A nanobody against an EthD family reductase

The surface that the nanobody came to cover on this bacterial EthD family reductase was made up of helical segments, neighboring strands and a short loop. Any effect on binding described here was computed rather than measured, as was every structure.

Target sequence: MATTVVLYDRPDDPEKFDEYYFRVHVPLAGRIPGLTRFVVSDGPVSTTGSTPYHLVAELAFDSAEAMRAGMSSPEGIAATEDVANFAQGVTILTFDERVIQRPTDQSRTE

Starting nanobody: DVQLQESGGGLVQAGGSLRLSCAASGSLSGGLSVGWWRQAPGKEREFVARIGLFGGKELADSVKGRFTISIDSAENTLALQMNRLKPEDTAVYYCFAQLIKKYWGQGTQVTVSS

Structure prediction before any mutation:
């Protein structure tokens, strides 16, 4: 599995950010082919670092290849270009997932 | 901030080829959508080609099959290979990069004589 995490910096006008983000941006990003999960932070984002973040989004795919294909599609390009319409700063993190088997999860998979 | 500088423009006969280059002060791989726009005299600036954040390539219909866009990661340069040039391709060509802020180069003149 592969995941893109988007960290949005605190904007000058958080209410305007949210109105556009949920009305316009979310539907655009939801069209990205191969998305298996699309999650957005609910309420304030807490951080131990010095940089305040306003909103965090997670977009998951079945593989790094699926993520590249989806994000490289016309829909993916449209979604990433739309960020300039509402955000004042963004950090994008991408990574492959390594699933860590928990002792409790193993006892439940029998 | 990203600084962009185009090179490789010039005068060429119709049917000829040119390769434009754009040097950048920041990495062109990961985190930027990069591309080329052009502006002919008396016309609006128009899209030519781009590479999106994750490597997807798009070209304007008027240049598909003739132009190729690429990034040389070792040289940190964006390139536009222009083949089978037509007089209609005459324009100032601008390098472009965007994440949040838009960054433009100064432009390089391409002139195609008939």
């Amino acid at each position: 599995m592969a995941t893109t995490v988007v960290l949005y910096d605190r904007p000058d006008d958080p209410e305007k950010f949210d109105e556009y983000y949920f009305r316009v941006h979310v539907p655009l990003a939801g069209r990205i082919p191969g998305l298996t999960r699309f999650v957005v932070s609910d309420g304030p984002v807490s951080t131990t670092g010095s940089t305040p973040y306003h909103l965090v989004a997670e977009l998951a795919f079945d593989s790094a290849e699926a993520m590249r294909a989806g994000m490289s599609s016309p829909e993916g390009i449209a979604a990433t270009e739309d960020v300039a319409n509402f955000a004042q700063g963004v950090t994008i993190l991408t990574f492959d997932e390594r699933v860590i088997q928990r002792p409790t999860d193993q006892s439940r998979t029998e | 901030d990203v600084q962009l500088q185009e090179s490789g423009g010039g005068l060429v006969q119709a049917g000829g080829s040119l390769r434009l280059s754009c040097a950048a002060s920041g990495s062109l791989s990961g985190g930027l959508s990069v591309g080329w726009w052009r502006q002919a005299p008396g016309k609006e600036r128009e899209f030519v080609a781009r590479i999106g954040l994750f490597g997807g390539k798009e070209l304007a219909d008027s240049v598909k099959g003739r132009f190729t866009i690429s990034i040389d990661s070792a040289e940190n340069t964006l390139a536009l290979q222009m083949n089978r040039l037509k007089p209609e391709d005459t324009a100032v060509y601008y390098c472009f990069a965007q994440l949040i802020k838009k960054y433009w180069g100064q432009g390089t003149q391409v002139t195609v004589s008939s």

Numbering ran sequentially along each chain, without an antibody numbering scheme. All mutations were in the nanobody, and each candidate was built on the best design so far, the current lead. The starting nanobody could not be placed reliably on the target.

The first candidate combined R50->E and G52->D in CDR2, where neither original residue had defined contacts. The pair was predicted to impair binding. The placement stayed uncertain, leaving no structural explanation.

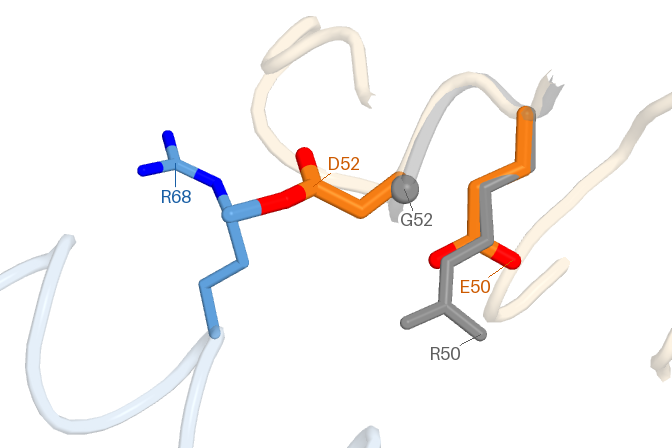
R50->E and G52->D near target R68, with the old binder laid onto the new pose, old side chains gray, new ones orange and target residues blue. Throughout, dashed lines are the polar contacts of just the one model drawn; the text counts only contacts that most of the models share.

L32->F in CDR1 was paired with G52->Y, again at positions without known contacts. This was computed to be favorable, and the candidate became the current lead. A defined pose emerged, with F32 against target T80, V83, V90 and I92, and Y52 against target I77. The two rings probably covered nonpolar surface well, though their shares of the gain could not be separated.

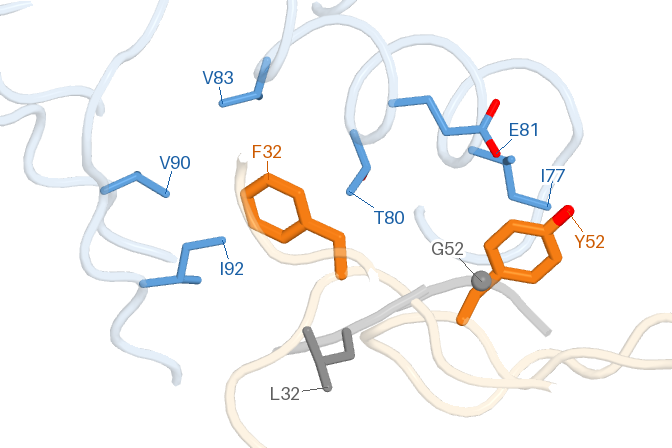
L32->F and G52->Y with target I77, T80, E81, V83, V90 and I92.

R50->H and F54->Y altered two CDR2 residues: R50 formed a salt bridge with target E81, and F54 lay against target M67, M71 and T94. Together they were expected to reduce affinity. The pose became unreliable, perhaps because histidine is shorter and mostly uncharged, or because the added hydroxyl suited the methionines poorly.

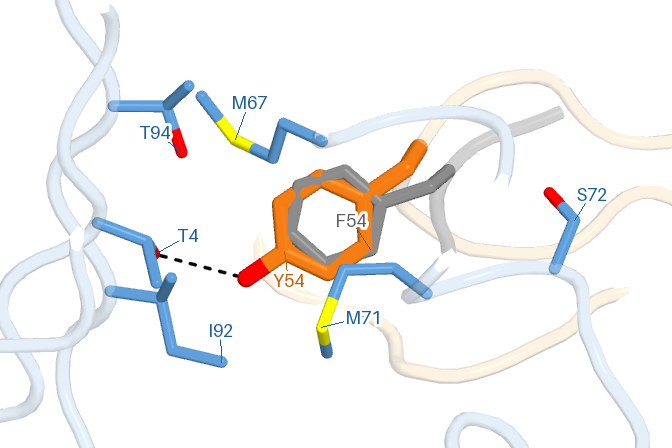
F54->Y with target M67, M71, S72 and T94.

In CDR3, I100->T replaced a side chain that rested on target A87, Q88 and V90. The mutation was computed to be unfavorable. No dependable pose remained, suggesting that the isoleucine's nonpolar bulk had helped seat the loop.

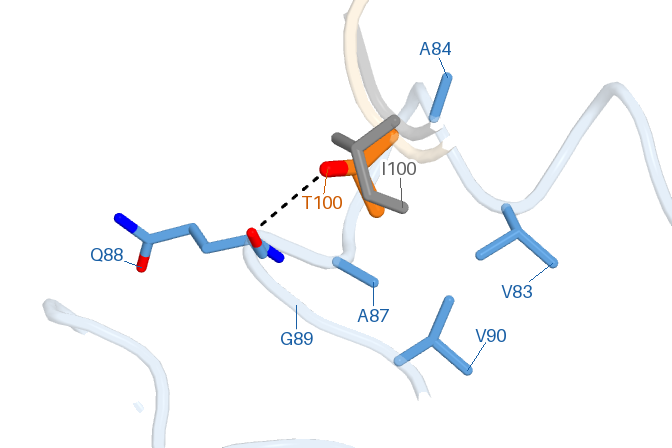
I100->T with target V83, A87, Q88 and V90.

R50->L and Y52->R exchanged the partners of target E81 and I77, respectively. Binding was predicted to be impaired. L50 made no lasting contact, while R52 lay against I77 and took over the salt bridge to E81. Relocating the charge apparently did not make up for losing the original arginine and ring.

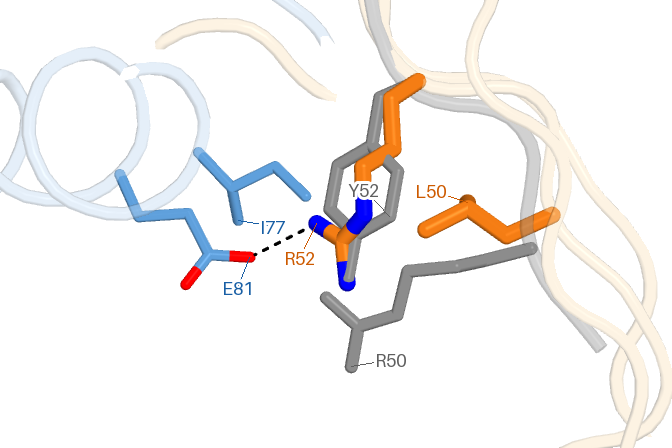
R50->L and Y52->R with target I77 and E81.

G56->A added a methyl group where CDR2 only grazed target S72. It was expected to enhance affinity and joined the current lead. A56 now sat against S72, probably filling a small gap, and may also have stiffened the loop.

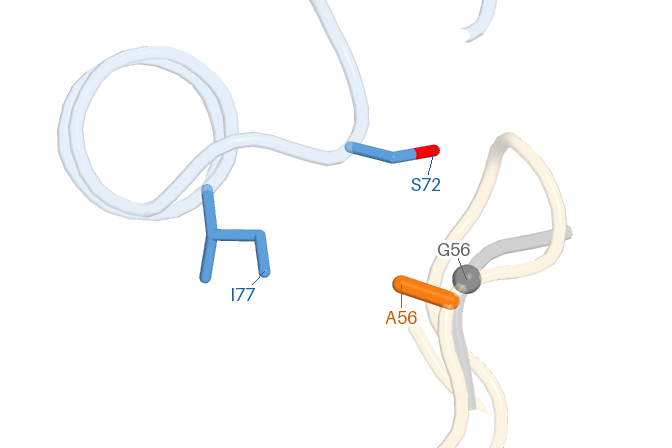
G56->A with target S72 and I77.

Q98->N shortened a CDR3 residue that had no consistent target contact. The change was predicted to impair binding. N98 brushed target E81 and A84, but binder I100 lost its contact with target A87, possibly a poor trade.

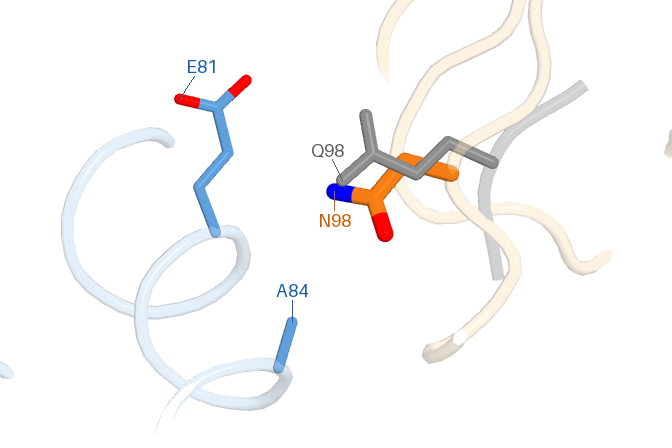
Q98->N with target E81 and A84.

G30->S and G31->M replaced two CDR1 glycines, neither in regular contact with the target. The pair was computed to be favorable and was carried forward. The new residues did not engage the target either, so contacts did not explain the gain; a less flexible loop beside F32 was one possibility.

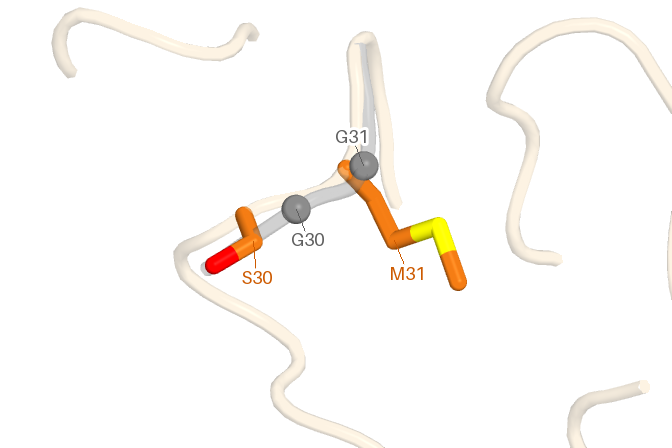
G30->S and G31->M, with no target residue close enough to be drawn.

I100->T was next combined with K102->E in CDR3. I100 lay across target V83, A87, Q88 and V90, whereas K102 had no stable partner. This candidate was expected to reduce affinity. T100 touched A87, Q88, G89 and V90 and hydrogen-bonded to the Q88 backbone, but lost V83, while E102 found no partner.

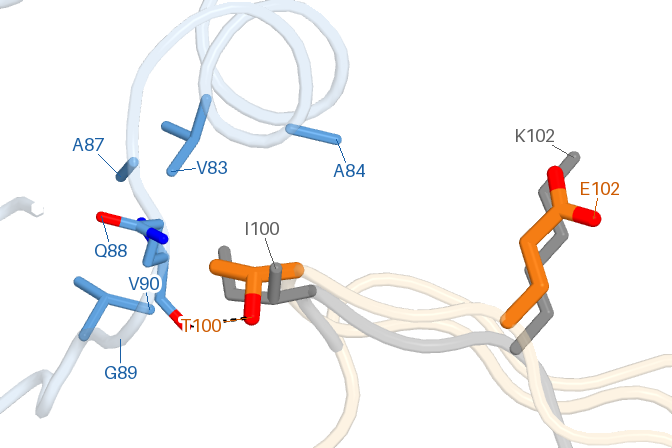
I100->T and K102->E with target V83, A87, Q88, G89 and V90.

I100->T was then made alone, replacing the same isoleucine contacts. It too was computed to be unfavorable. T100 reached A87 and Q88 and made the backbone hydrogen bond, but left both V83 and V90. The polar bond seemed not to repay the lost hydrophobic contact.

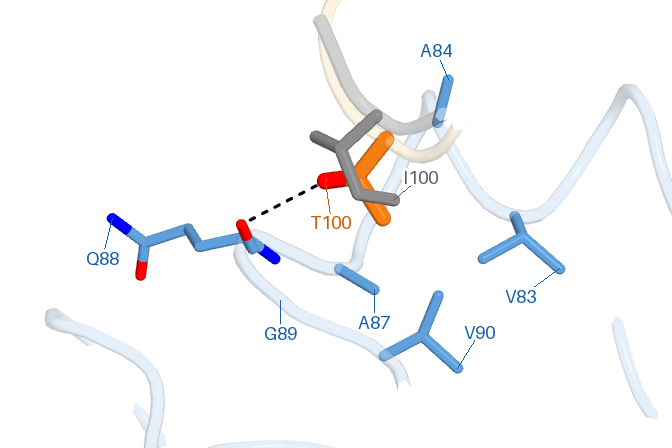
I100->T with target V83, A87, Q88 and V90.

F32->S and I100->V shrank two residues that shared target V83 and V90, with F32 also covering T80 and I92, and I100 also covering A87 and Q88. The combination was predicted to impair binding. S32 only skimmed T80 and V100 retained just V90, probably leaving much of the nonpolar patch uncovered.

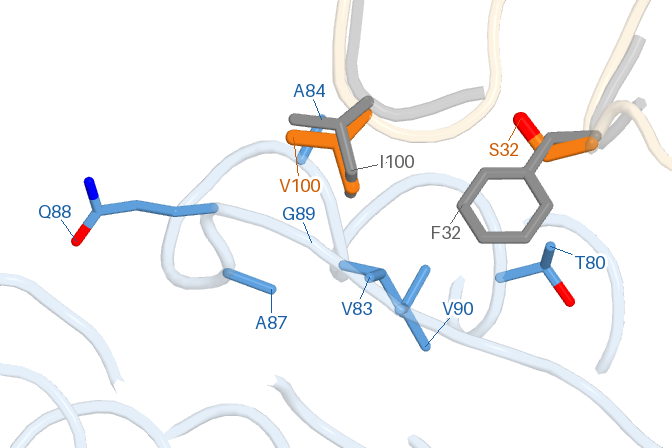
F32->S and I100->V with target T80, V83, A87, Q88 and V90.

Q98->N was tried on the current lead, in which Q98 lightly touched target A84. Predicted binding was essentially unchanged. N98 held no persistent contact, so little seemed to be lost or gained, and the mutation was not kept.

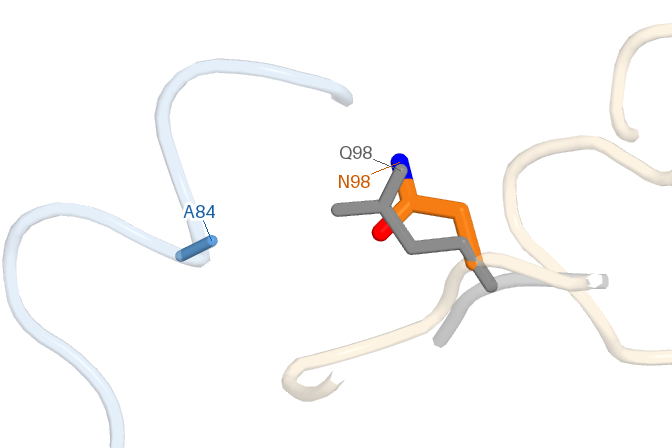
Q98->N with target A84.

A56->D and I100->F enlarged the residue beside target S72 and the one spanning target V83, A87, Q88 and V90. They were expected to reduce affinity sharply. The nanobody could no longer be positioned with confidence; a charge at close quarters or an oversized ring might have been responsible.

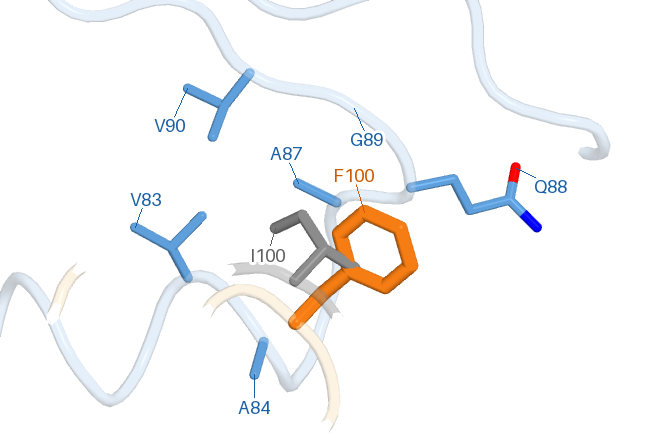
I100->F with target V83, A87, Q88 and V90.

F32->W and Y52->K changed the ring over target T80, V83, V90 and I92 and the ring on target I77. The result was computed to be strongly unfavorable. No trustworthy pose was found. Tryptophan may have been too large, and lysine lacked a flat face to lay against I77.

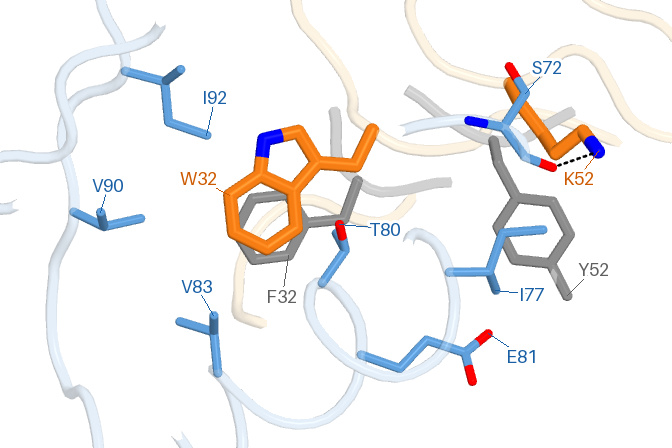
F32->W and Y52->K with target I77, T80, V83, V90 and I92.

F54->E replaced a residue that pressed against target M71 and T94 and made a backbone hydrogen bond to target S72. This single mutation was predicted to impair binding severely. The defined pose disappeared, probably because a carboxylate is costly to bury against methionine and cannot replace a ring's hydrophobic contact.

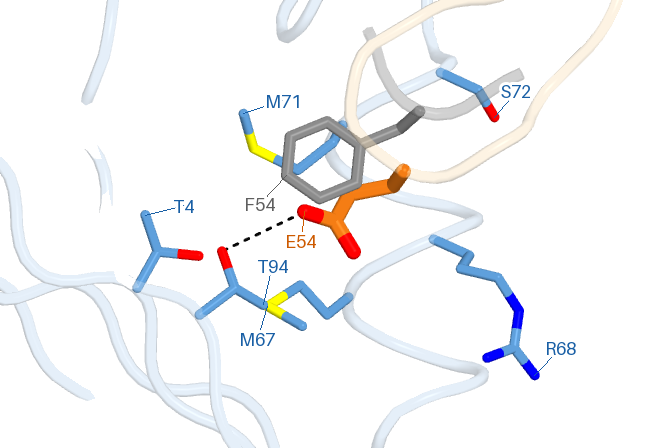
F54->E with target M67, R68, M71, S72 and T94.

F32->E and I100->V revisited the two side chains that met over target V83 and V90. A large reduction in affinity was expected. E32 lay against target T80 and E81, bringing two negative charges together, and V100 touched only A87 and Q88. Neither covered the valines, and repulsion probably added to the cost.

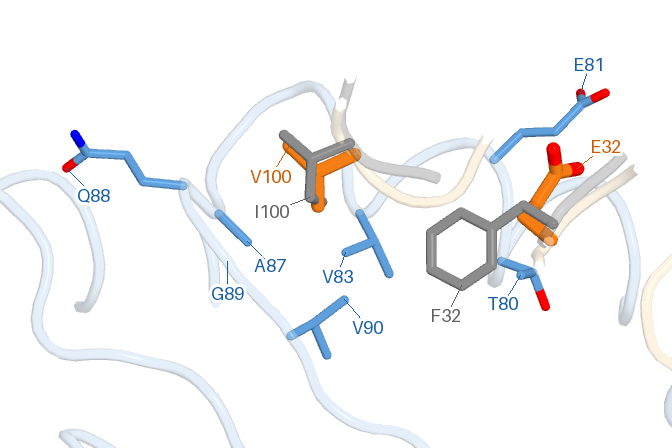
F32->E and I100->V with target T80, E81, V83, Q88 and V90.

Q98->N was paired with L99->D in CDR3, where Q98 grazed target A84 and L99 rested on target V90. The pair was predicted to improve binding and entered the current lead. N98 hydrogen-bonded to target E81, while D99 had no settled contact. Binder F54 gained a backbone hydrogen bond to target R68, I100 traded V83 for A84, and F32 lost I92. Since Q98->N alone had been neutral on the same lead, L99->D appeared necessary, perhaps by letting the loop shift.

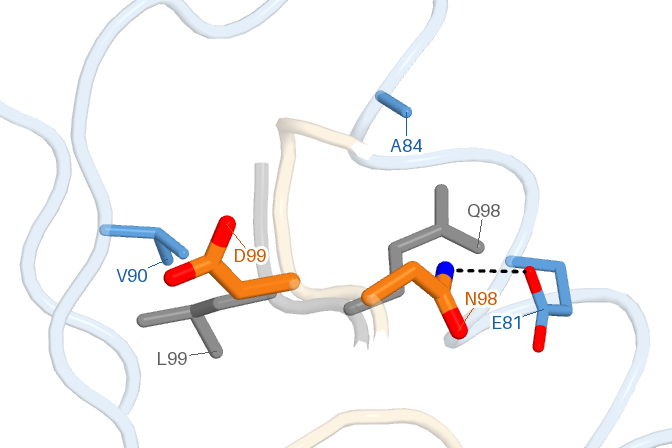
Q98->N and L99->D with target E81, A84 and V90.

F32->W and Y52->A enlarged the ring on target T80, V83 and V90 and removed the one on target I77. This was computed to be highly unfavorable. The placement became uncertain, as with the earlier tryptophan candidate, but both had also lost Y52, so the cause remained ambiguous.

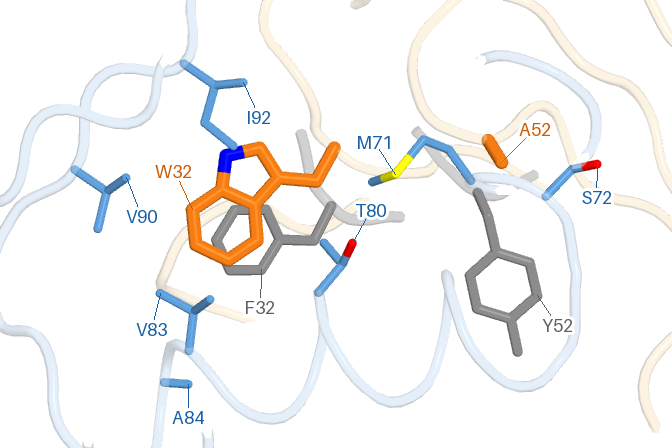
F32->W and Y52->A with target T80, V83, V90 and I92.

L53->I and A56->S were made in CDR2, where L53 brushed target T80 and I92 and A56 sat against target S72. They were expected to reduce affinity. I53 made only slight contact with T80, and S56 with S72 and I77. The hydrogen bonds from binder F54 to R68 and from binder N98 to E81 were lost, suggesting that small changes here disturbed the wider fit.

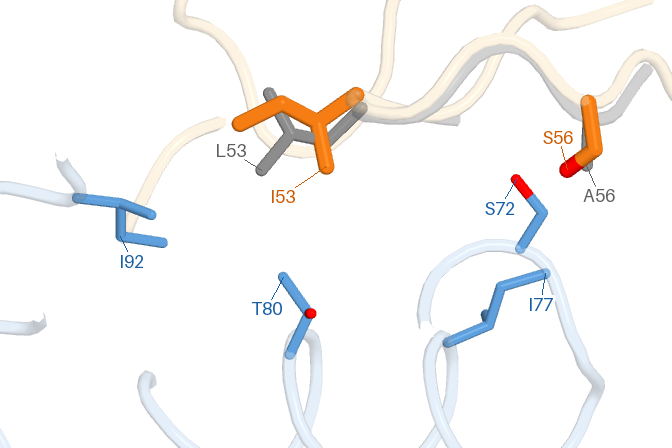
L53->I and A56->S with target S72, I77, T80 and I92.

The best design overall carried G30->S, G31->M, L32->F, G52->Y, G56->A, Q98->N and L99->D. It was predicted to bind far better than the start, with moderate confidence in the modelled interface.

Final nanobody: DVQLQESGGGLVQAGGSLRLSCAASGSLSSMFSVGWWRQAPGKEREFVARIYLFGAKELADSVKGRFTISIDSAENTLALQMNRLKPEDTAVYYCFANDIKKYWGQGTQVTVSS

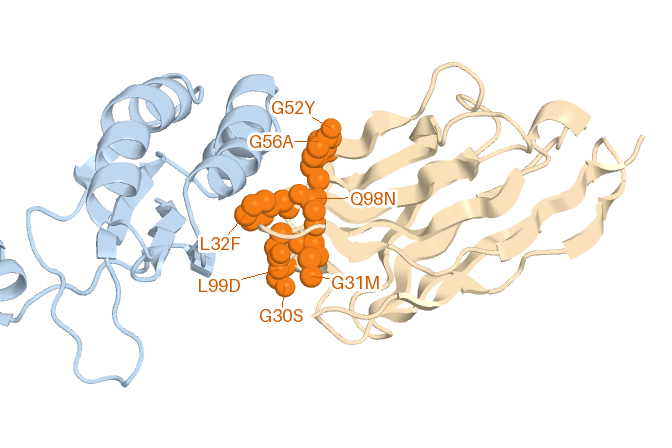
The final complex, with the target pale blue, the binder pale orange and side chains that differ from the start as orange spheres.

For this target, the predictions favored three aromatic binder residues: F32 over target T80, V83 and V90, Y52 on target I77, and F54 against target M71 and T94, with its backbone bonded to R68. They also favored a small alanine at binder position 56 beside target S72 and an isoleucine at position 100 against target A84 and Q88. Binder N98 offered a hydrogen bond to target E81, but helped only alongside D99. Candidates that replaced binder R50, an earlier partner of E81, all fared worse, though each carried a second mutation.

The clearest things to avoid were glutamate at binder position 54 and threonine at 100, each computed to be unfavorable on its own. Paired mutations argued less directly against shrinking, enlarging or charging F32, giving up the ring at 52, placing a polar residue at 56, and using valine or phenylalanine at 100.